The binder covers an acidic patch on a response regulator receiver protein from Oleidesulfovibrio, where the edge of a β-sheet lies between two helices. Glutamates and aspartates dominate this surface, interspersed with tyrosine, valine and leucine.

Target sequence: MATILIADDDPVTRTTLSIMLEDEDHEVYEAADSAETLDLLETTEPHVVFMDMVLPDCEAGEGITRVRRAAPAVTIIAMTGQPDTARFSAMARDAGCKECLIKPFEKNRVLALTRKVLAARGHKV

The binder is a nanobody of 124 residues, numbered sequentially along the chain rather than by an antibody scheme.

Starting sequence: QVQLVESGGGLVQAGGSLTLSCVASGRTISKLNMGWFRQAPGKEREFVAAILMIGGTTNYADSVKGRFTISRDDAKNTVYLQMNSLKPEETAVYYCAASVYPRYAESEEDYRYWGQGTQVTVSS

Backbone model:
Amino acid sequence: MATILIADDDPVTRTTLSIMLEDEDHEVYEAADSAETLDLLETTEPHVVFMDMVLPDCEAGEGITRVRRAAPAVTIIAMTGQPDTARFSAMARDAGCKECLIKPFEKNRVLALTRKVLAARGHKV
Amino acid sequence: QVQLVESGGGLVQAGGSLTLSCVASGRTISKLNMGWFRQAPGKEREFVAAILMIGGTTNYADSVKGRFTISRDDAKNTVYLQMNSLKPEETAVYYCAASVYPRYAESEEDYRYWGQGTQVTVSS
Repeated sequence: MATILIADDDPVTRTTLSIMLEDEDHEVYEAADSAETLDLLETTEPHVVFMDMVLPDCEAGEGITRVRRAAPAVTIIAMTGQPDTARFSAMARDAGCKECLIKPFEKNRVLALTRKVLAARGHKV
Repeated sequence: QVQLVESGGGLVQAGGSLTLSCVASGRTISKLNMGWFRQAPGKEREFVAAILMIGGTTNYADSVKGRFTISRDDAKNTVYLQMNSLKPEETAVYYCAASVYPRYAESEEDYRYWGQGTQVTVSS
């Protein structure tokens, strides 16, 4: 079990990911933009943040930079949609994020990536 | 994953008082927006009150403001609704609800977790 924060402005995406991760007994929180994400970092102290590359209140990739500055120990999984997956994946790496989830995503891939990240942090998976 | 169990409902005379409780499990209530909704027979479920995870801010429907008070006890993982000066039109099933999203939530669609409800009957 880990604490996970999902930052995405699409409520369907947030709900879909929340259900997948809660089924694995994770404690899940949701934010719709970078400002809400930062507020929740203090309140919930998440281990992992799923963060959309595009959020309504900042430039693409800037959300990752803000989270890394505010909570350096948090592991970020970038989320990217089409059309330019390669460019957004490169931007996520430049911002210091090693993991990227490509939309539309599948449950098995979400859970496998989550287990990988948590294992690297020393969590029981 | 969050389970909510309401209690404290029952029969009360108009002008009377009643306290509802909602015990949460699976997550600490200080990390949830907690709300109360009610549904009278033949009507849509309506917002009553909420207490927010950030700041502990409380919000009330205009119809109950000044008579109802929402509060929480983090040690018991319980949220309360104190209802004073009850009116017959407040007869309804009262539901406890919770959300993991920090935004202001007076809409039932903002809440993910729901209790099964507790009946409040206000006799005239």

Every structure and outcome here is computed, and none has been measured in a laboratory. At the start, the binder's CDR3 lies against target strand residues Y29 and E30 and helix residues E36 and L40, while CDR1 reaches target E22 and E27. Each variant is built on and compared with the template, the best design up to that point. All substitutions are in the binder.

R103N replaces a CDR3 arginine that only grazes target E36. According to the prediction, the variant binds far worse than the template, and no reliable bound arrangement emerges. So faint a contact hardly explains this, though a positive charge may help near so acidic a surface.

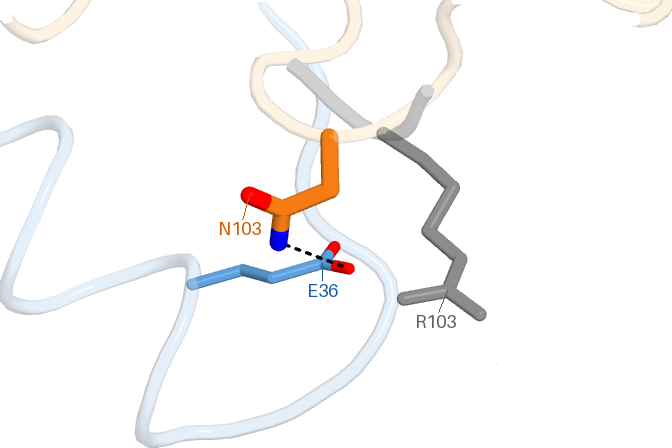
R103N beside target E36, with the old side chain in gray, the new one in orange and target residues in blue. Here and below, any dashes link polar atoms that lie close in one sampled model; the text goes by what most predictions agree on, which may be fewer bonds.

V100F enlarges a CDR3 valine that rests on target Y29 and E30 and shares a backbone hydrogen bond with E30. Predicted binding drops sharply. The complex cannot be modelled with confidence, perhaps because a phenyl ring does not fit where the two backbones approach so closely.

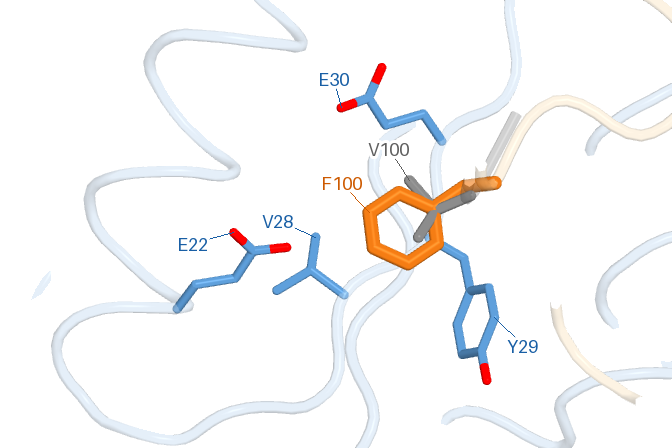
V100F, laid onto the template's pose, with target E22, V28, Y29 and E30.

P102R replaces a CDR3 proline lying against target E36 and L40. The variant is expected to keep roughly the template's affinity. Arginine retains those contacts and adds a salt bridge to target D39 and a backbone hydrogen bond to E30. The cost of ordering a long, flexible side chain may offset these gains, and the template stays.

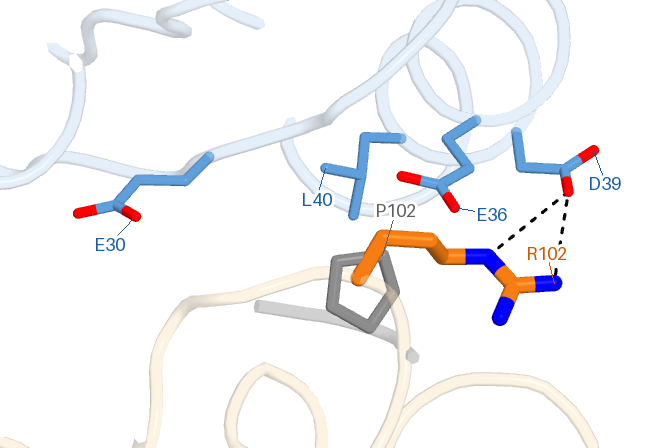
P102R with target E30, E36, D39 and L40.

R27Y and R112K are made together. In CDR1, R27 pairs with target E22, lies against E27 and Y29, and hydrogen-bonds to the V28 backbone; in CDR3, R112 pairs with target E22 and E30. The modelled complex is much less stable, with no dependable placement of the binder. Tyrosine drops a charge and lysine offers fewer hydrogen-bond donors than arginine, and either could be responsible.

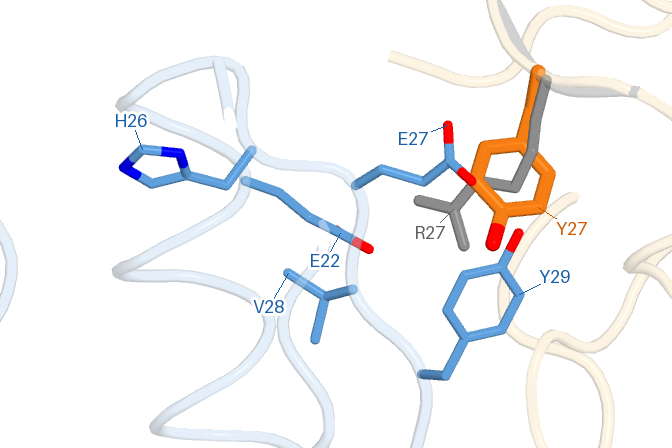
R27Y, laid onto the template's pose, with target E22, H26, E27, V28 and Y29.

P102A again replaces the proline that touches target E36 and L40. The prediction has this variant binding far better, and it becomes the template. Alanine keeps both contacts and gains the backbone hydrogen bond to target E30, while binder M53 reaches target L40 and binder V100 reaches target V28. Unlike proline, alanine has a backbone NH to donate. Arginine makes the same bond without a net benefit, so small size probably matters too.

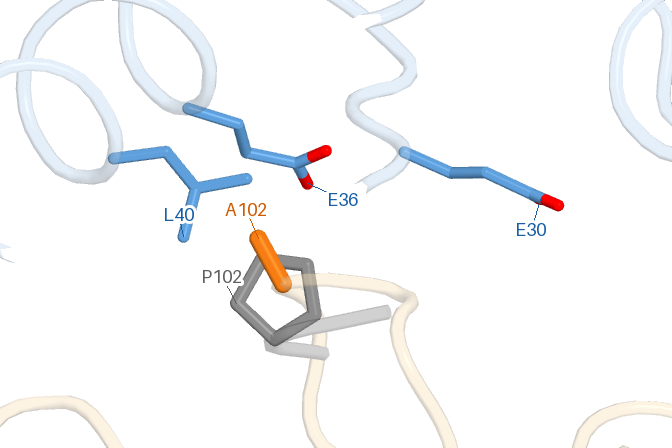
P102A with target E30, E36 and L40.

V100N puts an amide in place of the valine, which now lies along target V28, Y29 and E30. Computed binding stays about where it was. Asparagine keeps the backbone bond to E30 and adds a hydrogen bond to the V28 backbone, but is less snug against E30. The exchange appears even, and the template keeps valine.

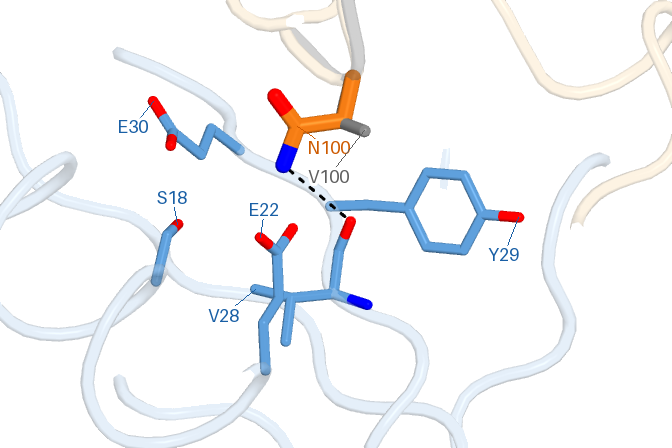
V100N with target S18, E22, V28, Y29 and E30.

L32F enlarges a CDR1 leucine that has no lasting contact with the target. The variant is predicted to lose much of its affinity, and its position on the target becomes uncertain. Contacts offer no explanation, but the ring may disturb the packing that supports the binder's loops.

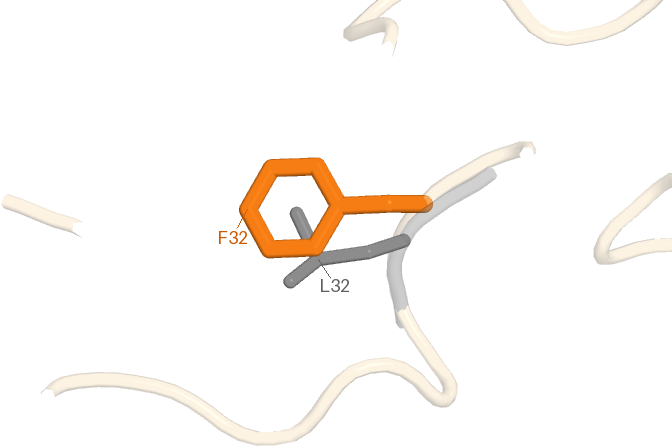
L32F, with no target residue near enough to be drawn.

V100N, Y101R and D110E are combined in CDR3. V100 lines the target strand, Y101 rests against target R14, E30, A31 and A32, and D110 makes no regular contact. The complex is more stable in the model, and all three substitutions enter the template. N100 hydrogen-bonds to the target's V28 backbone and to E30. R101 forms a salt bridge with target E36, although it also approaches the like charge of R14, which the longer E110 now pairs with. The backbone at binder positions 102 and 103 bonds to target E36, and A102 gives up its bond to E30. Better charge pairing is a plausible cause, since V100N alone changed little, but no single substitution can be credited.

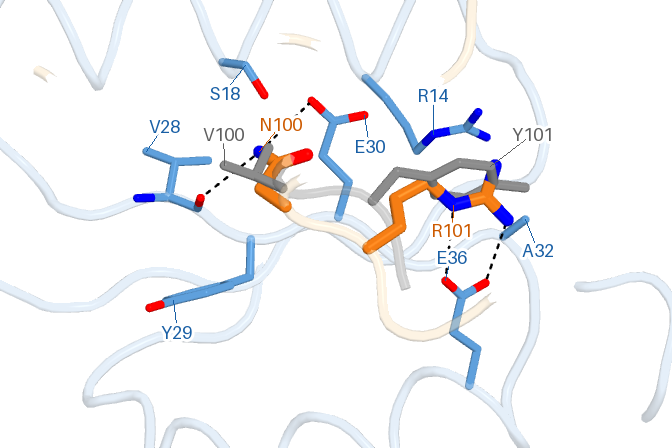
V100N and Y101R with target R14, S18, V28, Y29, E30, A32 and E36.

N100M and Y113F remove two polar groups from CDR3: the amide that bonds to target V28 and E30, and the hydroxyl that bonds to target E22. Binding is predicted to be far worse than the template's. Methionine still lies along the strand but makes neither side-chain bond, phenylalanine merely brushes E22, and binder R27 loses its salt bridge to E22. Leaving carboxylates without partners probably costs more than the nonpolar contact returns.

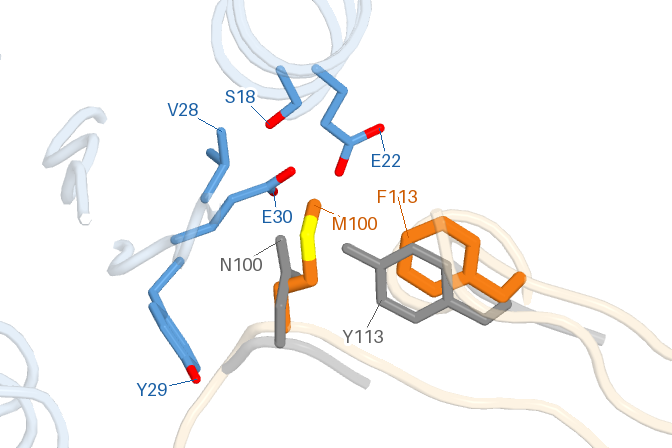
N100M and Y113F with target S18, E22, V28, Y29 and E30.

M53Q, A102G and R112S alter CDR2 and CDR3. M53 rests on target L40 and T43, A102 touches L40 and bonds through its backbone to E36, and R112 hydrogen-bonds to target T15 and pairs with E30. Modelled binding falls steeply. Glutamine only skims the helix, glycine keeps the backbone bond but leaves L40, and serine has no stable partner. Uncovering the leucine and losing the salt bridge may both contribute.

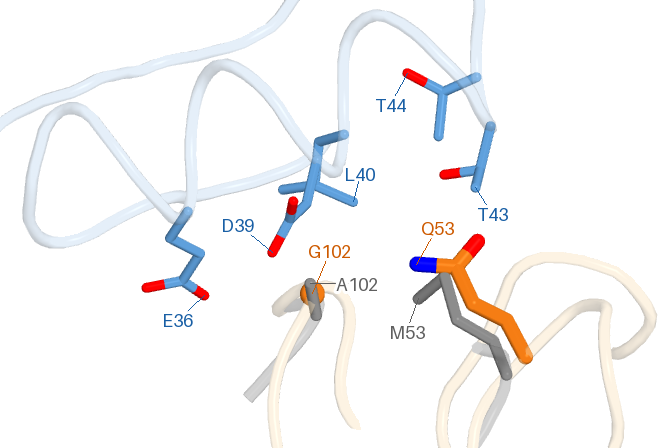
A102G and M53Q with target E36, D39, L40, T43 and T44.

R103N is tried on the present template, where the arginine pairs with target D33, lies against E36 and bonds to it through the backbone. The variant is expected to lose affinity. Asparagine hydrogen-bonds to target D39, but the D33 salt bridge goes, as do the loop's backbone bonds to E36. In both settings, then, a neutral amide seems a poor replacement for arginine beside this acidic helix.

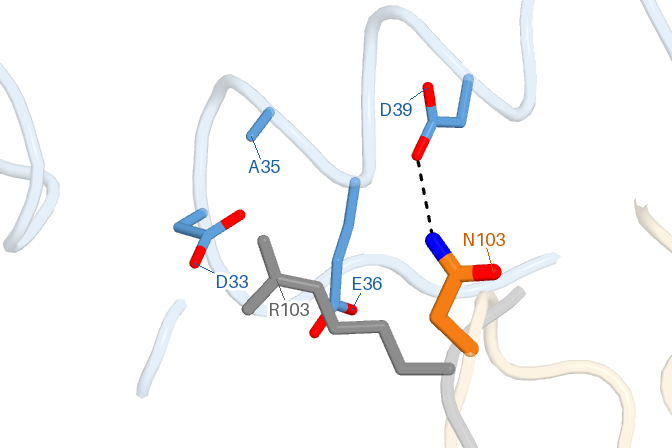
R103N with target D33, A35, E36 and D39.

N100P and A102P place prolines where asparagine bonds to target V28 and E30 and alanine to target E36. The computed complex is far less stable. Both rings touch the target and a backbone bond to E30 survives, but the asparagine's side-chain bonds vanish, along with the bonds to E36 from binder positions 102 and 103. Proline cannot donate a hydrogen bond and restricts the loop's shape, which likely explains the loss.

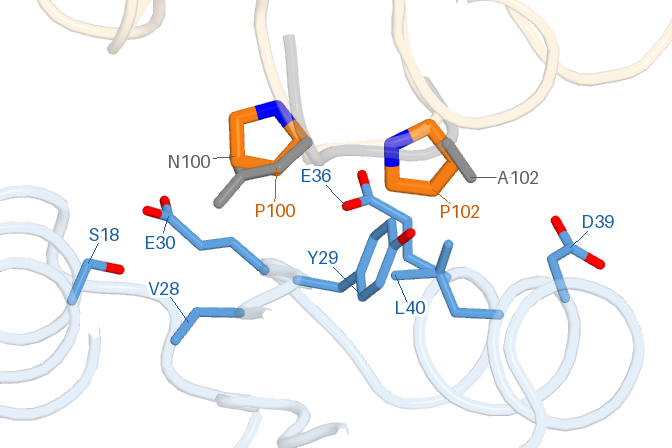
N100P and A102P with target S18, V28, Y29, E30, E36, D39 and L40.

R27I, I54S and N100S touch all three CDRs. R27 contacts target E22 and the strand from E27 to Y29, I54 leans on target D39, and N100 bonds to target V28 and E30. By prediction the variant binds far worse, and no trustworthy complex is obtained. Each new side chain is shorter or smaller, so several contacts may fail at once, but their shares cannot be separated.

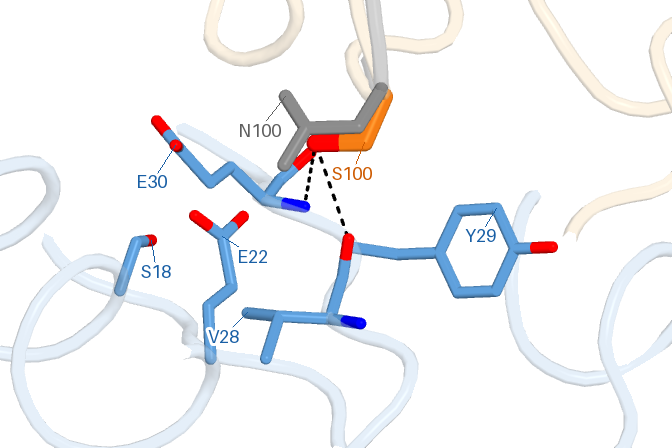
N100S with target S18, E22, V28, Y29 and E30.

N100V and A102P restore the starting residues at the positions bonded to target V28, E30 and E36, while R103Y replaces the arginine paired with target D33. Predicted binding goes down. Valine lacks the amide's bonds and proline loses the backbone bond to E36. Tyrosine lies against target E36 and D39 and hydrogen-bonds to D39, which apparently does not make up for the lost charge and other bonds.

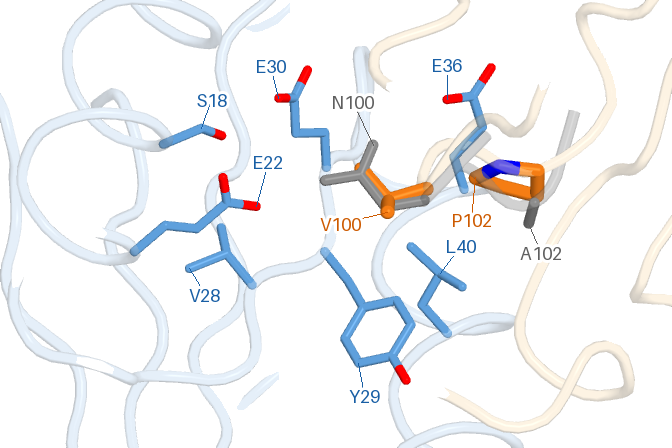
N100V and A102P with target S18, E22, V28, Y29, E30, E36 and L40.

N33T in CDR1 and E106T in CDR3 replace residues with no sustained target contact. The variant is expected to gain affinity, and it becomes the template. Neither threonine settles against the target. Elsewhere, binder R103 pairs with target D39, binder R27 loses its salt bridge to target E22, and binder E110 and R112 approach like charges at target E30 and R14, respectively. These mixed shifts do not explain the gain; removing a negative charge near an acidic target, or changing how the loops are supported, might.

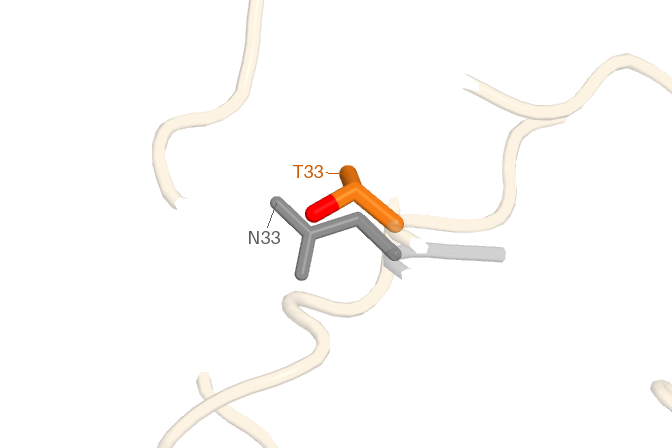
N33T, with no target residue near enough to be drawn.

N100T, R101L and A102P change consecutive CDR3 residues. N100 now bonds to target E22 as well as V28 and E30, R101 pairs with target E36, and A102 bonds to E36 through its backbone. The modelled complex is much less stable. Threonine keeps the bonds to E30 but loses those to E22 and V28, leucine rests on target E30 and A31 without a salt bridge, and proline forfeits the backbone bond. Binder R103 shifts from target D39 to E36, seemingly too little to repair the polar network.

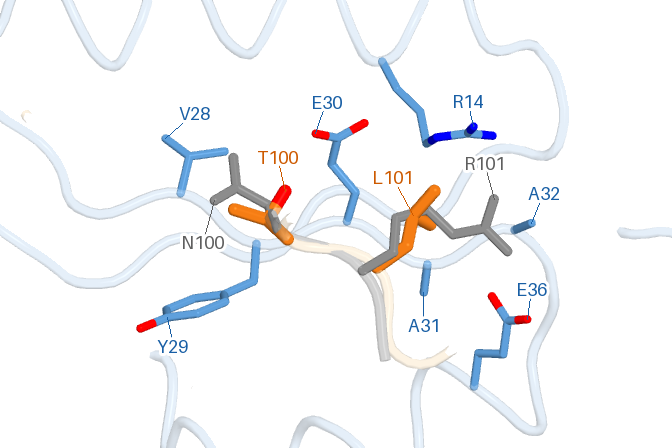
N100T and R101L with target R14, V28, Y29, E30, A31, A32 and E36.

The best design overall carries N33T, V100N, Y101R, P102A, E106T and D110E. It is predicted to bind far better than the starting nanobody, through a confidently modelled interface.

Final sequence: QVQLVESGGGLVQAGGSLTLSCVASGRTISKLTMGWFRQAPGKEREFVAAILMIGGTTNYADSVKGRFTISRDDAKNTVYLQMNSLKPEETAVYYCAASNRARYATSEEEYRYWGQGTQVTVSS

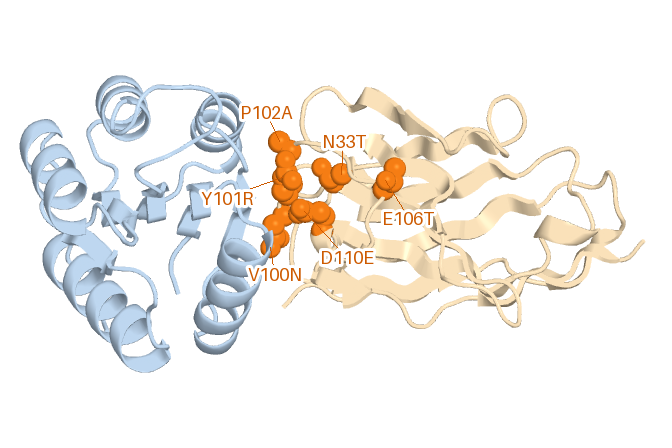
The final complex, with the target in pale blue, the binder in pale orange and the side chains that differ from the start as orange spheres.

The predictions favor a binder whose CDR3 positions 100 to 103 carry the interface, running from the target's strand edge to the helix bearing E36 and L40. Position 100 suits a compact residue that allows backbone pairing with target E30; asparagine adds bonds to V28, E22 and E30, although by itself it only matches valine. Position 102 has the clearest preference, for alanine, which offers a free backbone NH and a methyl group against target L40. Arginine is favored at 103, beside the target's acidic helix.

Other preferences rest on combined substitutions and are less certain. They include arginines at binder 101 and 112 for target E36 and E30, arginine at 27 along the strand, glutamate at 110 for target R14, tyrosine at 113 for target E22, methionine at 53 over target L40, and threonines at 33 and 106. The predictions argue against phenylalanine at binder 32 or 100, proline at 102, and combinations that strip hydrogen-bond donors or positive charges from the side facing the target's carboxylates.